A binder for this site on the bacterial quinol monooxygenase YgiN has to satisfy two kinds of chemistry at once. The largely helical surface carries acidic and polar side chains, which need well-placed partners to make up for the water they lose. Beside them lie leucine, valine, methionine and isoleucine, which call for close nonpolar contact.

Target: MVKLAILAKLEAKPGKENELAELLINALPLVQQELGTVSWYALKLGPTTFGIFDTFESEESRQTHLSGKLVAALMSAADDLFEPEPSIELAEIIAFK

Starting antibody Fv: VH: EVQLVESGGGLVQPGGSLRLSCAASGYRFKFSSAHWVRQAPGKGLEWVGMIMPVTGFTRFNPNFKDRFTISADTSKNTAYLQMNSLRAEDTAVYYCATFPHPSTDKDYWGQGTLVTVSS VL: DIQMTQSPSSLSASVGDRVTITCKSSQSVYDEDYGEDRLAWYQQKPGKAPKLLIYWADTLASGVPSRFSGSGSGTDFTLTISSLQPEDFATYYCQQYSALYATFGQGTKVEIK

Co-folded model of the target and the binder:
């Protein structure tokens, strides 16, 4: 049963919107290796704004995701594709389907 | 090259306070848990607590019950251990460290900083 | 609240001997997310920070001599030094680790006879 989530927002640098979208799409195989990340969604929230919403059954899995290969790969691209300091919010899931 | 450098140790009287720093370089500090581990003279390793710098999430060894807090400044790649209400049994070398995790198979430890609590 | 108990607390051995140190946890350290045991072994010499030898119970850390090996699963783990060398005179610690906390064994001091 999923209990926890992360909600992240990424703001693309001017002219990098399509490249950021491609990076997120191409990152899917890395997150599929993470058994503790139950769901993972890459979202387009506006013309330059992207989101990531992911879900976990435990705090350990959520913290492990933050130190995982997907996050490492995204932060390697940070200077090139999106504005520094993405918004990262820890959340509790109060209802799901 | 990865480095962790502790500082801020020294002599302090019982009941006093001390803030230790752990300056990190050469790896992704923001997304790696930072841990404090201490070792009293002639004794074993004792885990003190951790922080995930990107979120500020912390956990502590319950033996320290609200006397210690951990924080991080991601703009300076630095973690802090604030120690309050110090006692003689808190005399130890304090290390900061990272442990193995899925994005790396490597640990890192600083050289340690000595805290002496003595009247 | 996972406790780690090492055995023995100290030992004396000669160069070339096979040395075995055991570590028992009060609860399973198996991580279902990775399919691995979150168990590490460290070597520490006086005045130095601990040095990682083994992680995930049986994976040898980079640069560590192959005479070191780890085995076991769940709650029972073993560090083996197949042929003790003069530089192996040290204290050894087992550690369980998670994303949230860590616990160390009390240590095993290895002395050369």
């Amino acid at each position: 049963m999923v209990k926890l989530a992360i909600l992240a927002k990424l703001e693309a640098k001017p002219g990098k919107e399509n490249e950021l979208a491609e990076l997120l799409i191409n990152a899917l195989p890395l997150v599929q290796q993470e058994l503790g990340t139950v769901s993972w969604y890459a979202l387009k929230l506006g013309p330059t704004t992207f989101g990531i919403f992911d879900t976990f059954e435990s705090e350990e899995s959520r913290q492990t995701h933050l130190s995982g290969k997907l996050v490492a790969a995204l932060m390697s691209a940070a200077d090139d594709l999106f504005e520094p300091e993405p918004s990262i919010e820890l959340a509790e899931i109060i209802a799901f389907k | 090259e990865v480095q962790l450098v502790e500082s801020g140790g020294g002599l302090v009287q019982p009941g006093g306070s001390l803030r230790l720093s752990c300056a990190a370089s050469g790896y992704r500090f923001k997304f790696s848990s930072a841990h404090w581990v201490r070792q009293a003279p002639g004794k074993g390793l004792e885990w003190v607590g951790m922080i995930m710098p990107v979120t500020g999430f912390t956990r502590f060894n319950p033996n320290f019950k609200d006397r210690f807090t951990i924080s991080a400044d991601t703009s300076k790649n630095t973690a802090y251990l604030q120690m309050n209400s110090l006692r003689a049994e808190d005399t130890a070398v304090y290390y900061c460290a990272t442990f193995p995790h899925p994005s790396t198979d490597k640990d890192y430890w600083g050289q340690g900083t000595l805290v002496t609590v003595s009247s | 609240d996972i406790q780690m108990t090492q055995s023995p607390s100290s030992l004396s051995a000669s160069v070339g001997d096979r040395v075995t140190i055991t570590c028992k946890s009060s609860q399973s350290v198996y991580d279902e997310d990775y399919g691995e045991d979150r168990l590490a072994w460290y070597q520490q010499k006086p005045g130095k920070a601990p040095k990682l030898l083994i992680y995930w119970a049986d994976t040898l850390a980079s640069g560590v001599p192959s005479r070191f090996s780890g085995s076991g699963s769940g709650t029972d783990f073993t560090l083996t030094i197949s042929s003790l060398q003069p530089e192996d005179f040290a204290t050894y610690y087992c550690q369980q680790y998670s994303a949230l906390y860590a616990t160390f064994g009390q240590g095993t001091k290895v002395e050369i006879k």

All structures, and all gains and losses described here, are estimated by computation rather than measured. Antibody residues are marked VH or VL, unmarked residues belong to YgiN, and numbering runs sequentially along each chain. Each variant is built on the current reference and compared with it, beginning with the starting Fv.

## Variant 1: VL R38L and A99F

VL R38 hydrogen-bonds to T64. VL A99, in CDR-L3, lies against E60 and Q63, and its backbone bonds to E60.

Replacing both is expected to hurt badly, and no reliable binding mode emerges. Leucine cannot supply arginine's hydrogen bond, and phenylalanine may crowd a polar surface, but the two effects cannot be separated.

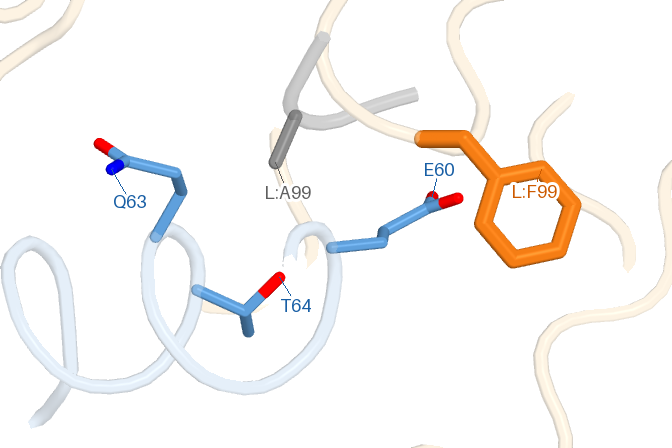
VL A99F near E60, Q63 and T64, with the variant laid onto the earlier pose (old side chain gray, new one orange, target residues blue). The close-ups each come from a single predicted structure, whose polar contacts are dashed; the text goes by what most predictions agree on, which may be fewer bonds.

## Variant 2: VH T55K and F57L, VL D33V

In CDR-H2, VH T55 touches L90, while VH F57 rests against E59 and Q63. VL D33 hydrogen-bonds to S61.

The combination is computed to be strongly unfavorable, leaving the complex too uncertain to read. Possible costs include a charge beside L90, the loss of a flat ring, and a valine where a hydrogen-bond acceptor stood.

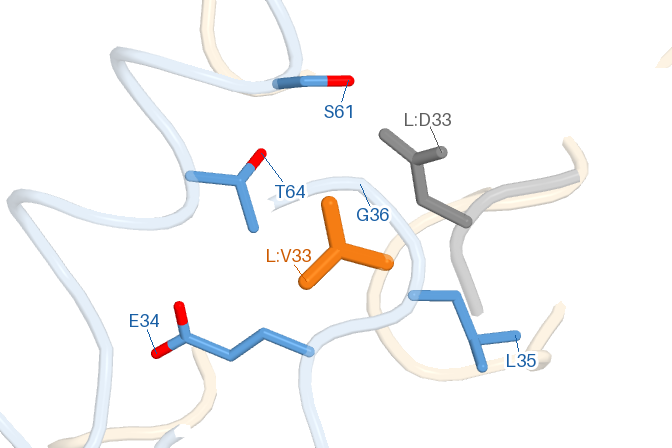
VL D33V with target residues E34, L35, G36, S61 and T64.

## Variant 3: VH F31V, VL D33T and R38H

VH F31, in CDR-H1, meets the hydrophobic patch of V71, M75 and I88. VL D33 and VL R38 bond to S61 and T64, respectively.

A large loss is predicted, with no dependable pose. Valine probably underfills the patch, and threonine and histidine, although polar, may not reach the same partners.

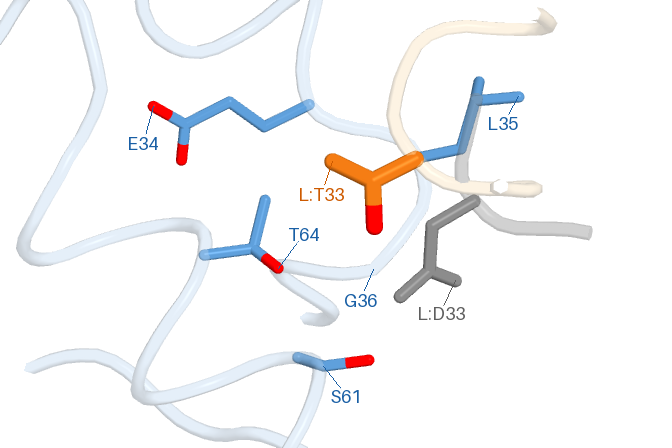
VL D33T shown beside E34, L35, G36, S61 and T64.

## Variant 4: VH P102E, VL D33I

VH P102, in CDR-H3, only grazes T64, S67 and K69, while VL D33 has its bond to S61.

These mutations are expected to hurt greatly, and the model cannot place the antibody with confidence. Any attraction between glutamate and K69 may be outweighed by a looser loop or the loss of aspartate's bond.

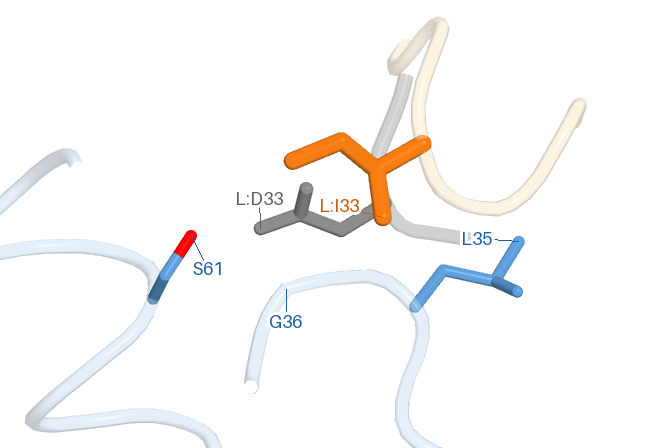
VL D33I with L35, G36 and S61 of the target.

## Variant 5: VL Y34G and S98G

VL Y34 leans on T64, and VL S98 just brushes E60.

The double glycine variant is computed to be highly unfavorable and has no trustworthy pose. It removes an aromatic contact and probably makes both loops more flexible, raising the cost of ordering them.

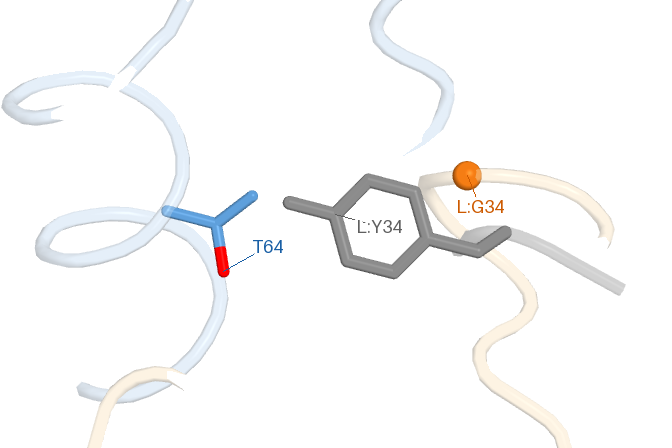
VL Y34G next to T64.

## Variant 6: VH T55I, VL Y34F

VH T55 contacts L90, and VL Y34 contacts T64. Each mutation gives up a hydroxyl while roughly preserving shape.

Even so, the pair is expected to hurt severely, and the binding mode becomes uncertain. Neither hydroxyl has a steady bond to the target in the reference, so the contacts do not explain the result.

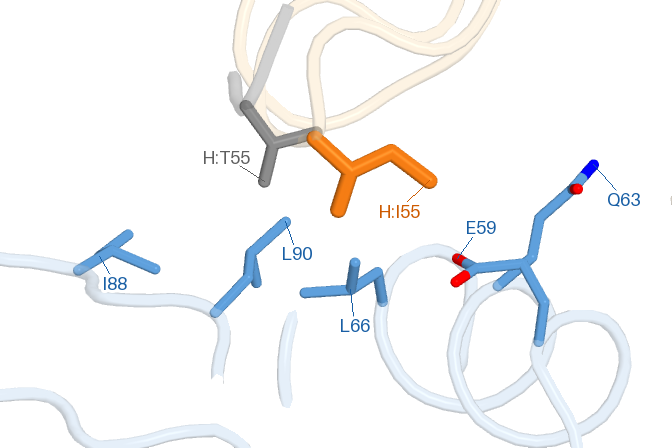
VH T55I among E59, Q63, L66, I88 and L90.

## Variant 7: VH H101L, VL L100K

VH H101 sits against S67 and bonds to its backbone. VL L100 lies along E59, E60 and Q63.

The computed effect is strongly unfavorable, again without a credible pose. Lysine looks complementary to the glutamates, but leucine may fit their hydrocarbon stems better. The branched side chain at VH 101 could also be responsible.

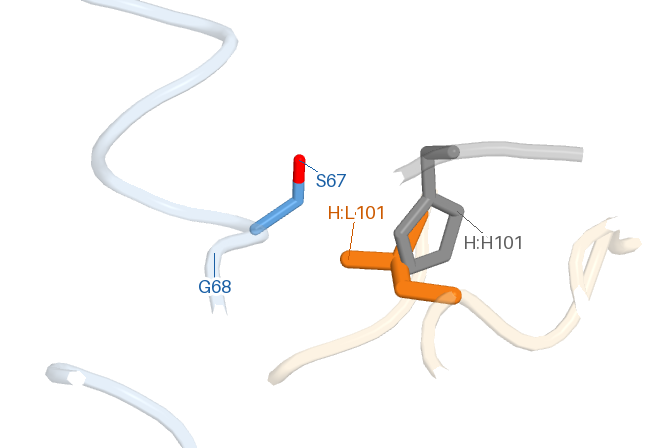
VH H101L near S67 and G68, with the variant superimposed on the earlier pose.

## Variant 8: VH F31W and H101M

VH F31 covers V71, M75 and I88, and VH H101 both touches and hydrogen-bonds to S67.

This pair is expected to help, and the variant becomes the reference. VH W31 keeps the hydrophobic contacts, reaches P86 and bonds to E85. VH M101 stays against S67 without the bond. Elsewhere, VH V54 meets I88 and VL Y34 bonds to the K69 backbone, while VL A99 loses its packing against E60. Tryptophan plausibly suits a greasy patch with an acidic rim, since it offers a broad ring and an NH donor, though methionine may contribute too.

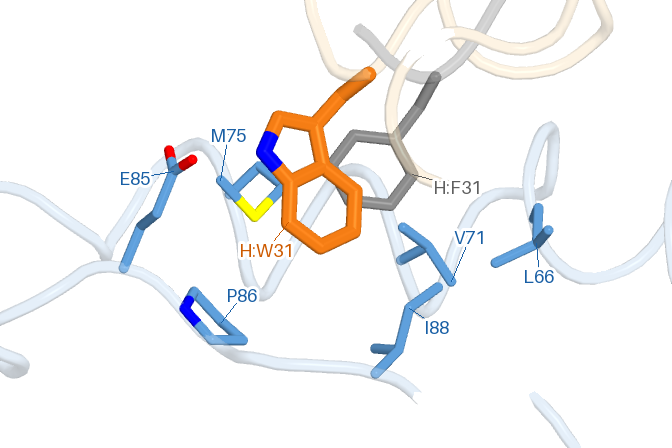
VH F31W with L66, V71, M75, E85, P86 and I88.

## Variant 9: VH W31F and F57Y

VH W31 spans V71, M75, P86 and I88 and bonds to E85. VH F57 rests on E59 and Q63.

The changes are computed to be very unfavorable, so the reference stands. VH Y57 keeps the same neighbors, but VH F31 loses P86 and the E85 bond, and VL Y34 loses its bond to K69. This points toward tryptophan's importance without isolating it.

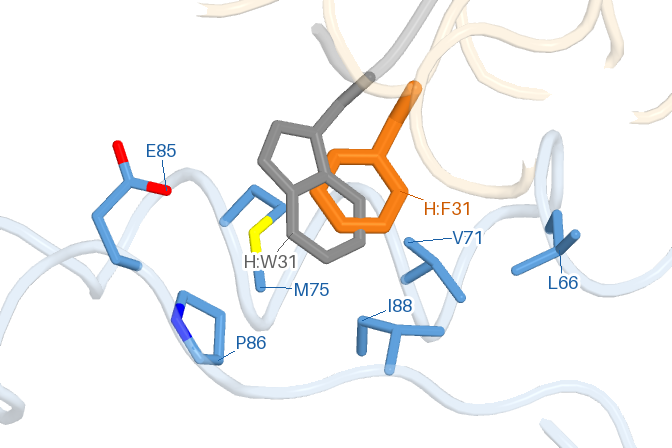
VH W31F against L66, V71, M75, E85, P86 and I88.

## Variant 10: VH S33P and F57Y, VL A99P

VH S33 has no steady target contact. VH F57 meets E59 and Q63, and VL A99 now touches Q63 and T64.

Together, the mutations are computed to be favorable, and all are carried forward. VH P33 reaches S67, VH Y57 retains its neighbors, and VL P99 keeps T64. VH T55 gains contact and a hydrogen bond with Q63, and VH P102 settles against K69. In exchange, VH W31 leaves I88, and bonds from VH S103 to the S67 backbone and VL D33 to the G36 backbone disappear. The prolines may stiffen their loops in useful shapes. Tyrosine's presence here also suggests that losing tryptophan was the larger problem in variant 9.

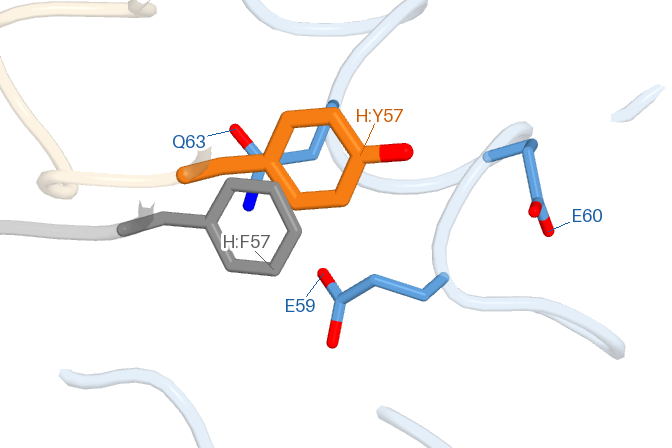
VH F57Y beside E59, E60 and Q63.

## Variant 11: VL T59S and A61E

VL T59 and VL A61 belong to CDR-L2, and neither makes steady contact with YgiN.

Mutating them is expected to help, and this variant takes over as the reference. The new residues make no steady contact either, so the interface offers no explanation for the gain.

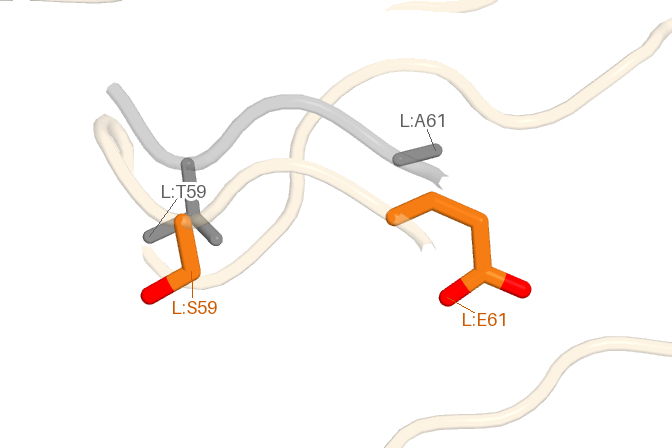
VL T59S and A61E, with no target residue close enough to draw.

## Variant 12: VH T55L, VL D33V

VH T55 bonds to Q63 and touches both Q63 and L90. VL D33 now lies against Q33 and E34 and bonds to the L35 backbone.

These nonpolar replacements are expected to hurt considerably. They yield no reliable pose and are dropped. Neither side chain can hydrogen-bond, which may leave polar target groups without partners.

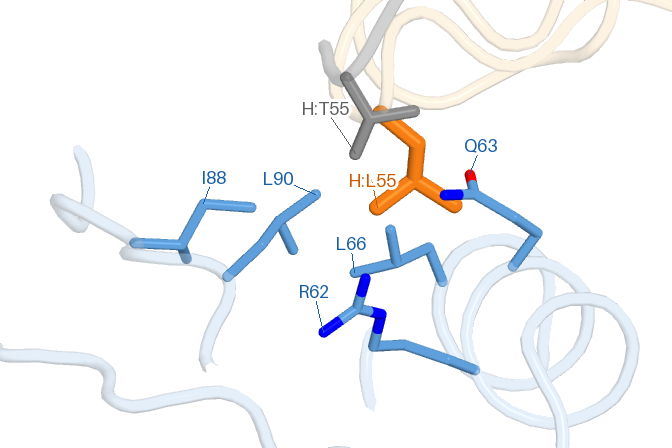
VH T55L near R62, Q63, L66, I88 and L90, with the variant laid onto the earlier pose.

## Variant 13: VH Y57L, VL D33A and P99L

VH Y57 contacts E59 and Q63, VL D33 engages Q33, E34 and L35, and VL P99 touches T64.

Computation rates this set as far less favorable than the reference, which stays. VH L57 keeps its neighbors, VL A33 has only a backbone-to-backbone bond with L35, and VL L99 merely skims E60. VH S103 gains bonding to S67 and VH R28 meets A72. However, VH R28 loses its D79 salt bridge and M75 backbone bond, and VH W31 loses its E85 bond. A shift of the whole Fv could explain these distant losses.

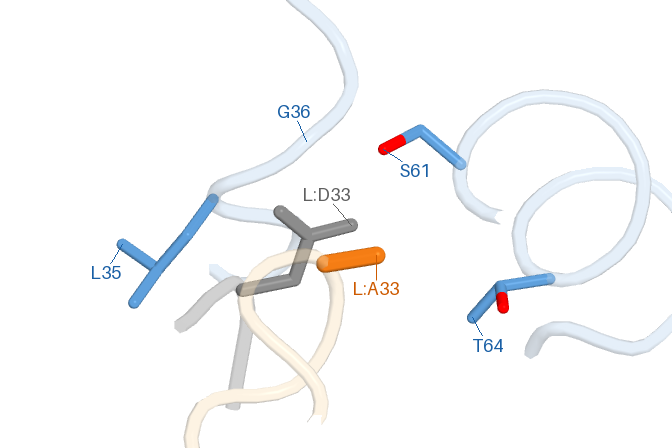
VL D33A with L35, G36, S61 and T64, the old binder laid onto the new pose.

## Variant 14: VH T55S and S103T, VL Y34I

VH T55 engages Q63 and L90. VH S103 lightly contacts S67, G68, K69 and A72, and VL Y34 lies against Q33 and K69.

The trio is expected to hurt substantially and is not kept. VH S55 preserves the Q63 bond and L90 contact but packs less against Q63, and VH T103 meets A72. VL I34 has no steady contact, VL D33 leaves Q33, and the bond from VH W31 to E85 breaks. Losing tyrosine's reach is one likely cost.

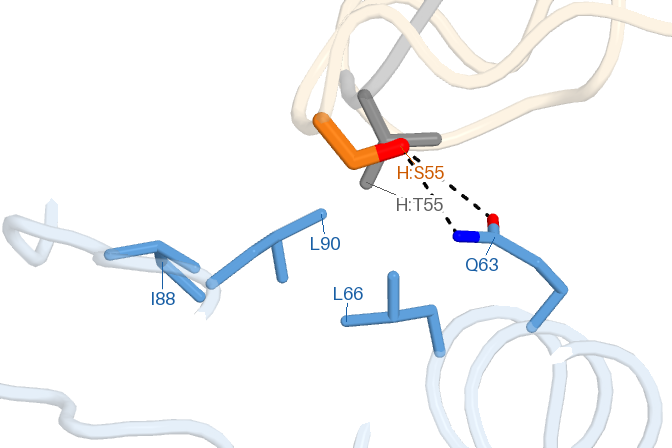
VH T55S with Q63, L66, I88 and L90.

## Variant 15: VH R28F and K30Q, VL Y34F

VH R28 touches M75, bonds to its backbone and forms a salt bridge with D79. VH K30 pairs with E85, and VL Y34 contacts Q33 and K69.

The result is computed to be markedly unfavorable, leaving the reference unchanged. VH F28 lies on M75 and S76, VH Q30 keeps a neutral hydrogen bond to E85, and VL F34 moves to T64. VH W31 gains L66 but loses E85, while VH P33 and VH V54 lose their contacts. New bonds from VH S103 to S67 and VL D33 to G36 apparently do not compensate. Removing positive charge opposite the acidic rim is a plausible cause.

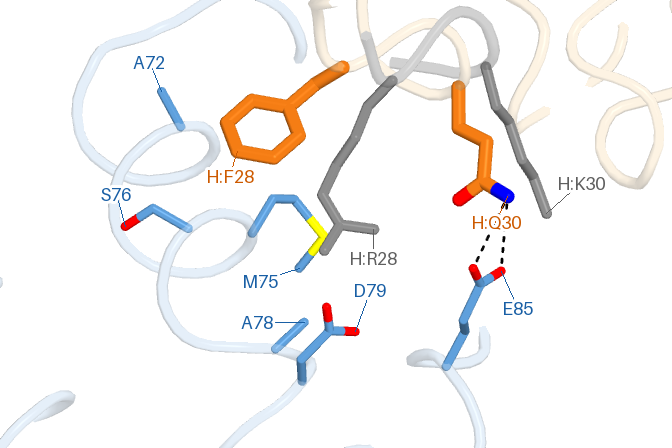
VH R28F and K30Q with A72, M75, S76, A78, D79 and E85.

## What the predictions favor

Variant 11 is the best design overall, with a confidently modelled interface and a large predicted improvement over the start. It carries VH F31W, S33P, F57Y and H101M, and VL T59S, A61E and A99P.

Final sequence: VH: EVQLVESGGGLVQPGGSLRLSCAASGYRFKWSPAHWVRQAPGKGLEWVGMIMPVTGYTRFNPNFKDRFTISADTSKNTAYLQMNSLRAEDTAVYYCATFPMPSTDKDYWGQGTLVTVSS VL: DIQMTQSPSSLSASVGDRVTITCKSSQSVYDEDYGEDRLAWYQQKPGKAPKLLIYWADSLESGVPSRFSGSGSGTDFTLTISSLQPEDFATYYCQQYSPLYATFGQGTKVEIK

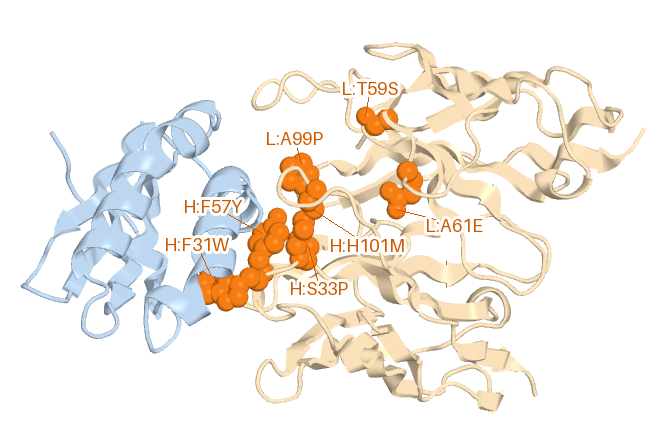
The final complex, with the target pale blue, the binder pale orange and side chains that differ from the start as orange spheres.

Because mutations always come in groups, preferences at single positions remain inferences. In CDR-H1, the predictions favor tryptophan at VH 31, covering V71 and M75 while bonding to E85, with positive side chains at VH 28 and VH 30 facing D79 and E85. In CDR-H2, VH M52 and VH V54 provide nonpolar contact with L66 and I88, threonine at VH 55 bridges polar Q63 and nonpolar L90, and an aromatic ring at VH 57 lies over E59 and Q63.

Prolines at VH 33, VH 102 and VL 99 fit against S67, K69 and T64, respectively, and leucine at VL 100 rests on E60 and Q63. In CDR-L1, aspartate at VL 33 and tyrosine at VL 34 are favored beside Q33, since every variant replacing either is predicted to be much worse.

The predictions argue against shrinking the aromatic residues, neutralizing the CDR-H1 charges, introducing glycines into the light-chain loops, or putting purely nonpolar side chains at VH 55, VL 33 or VL 38.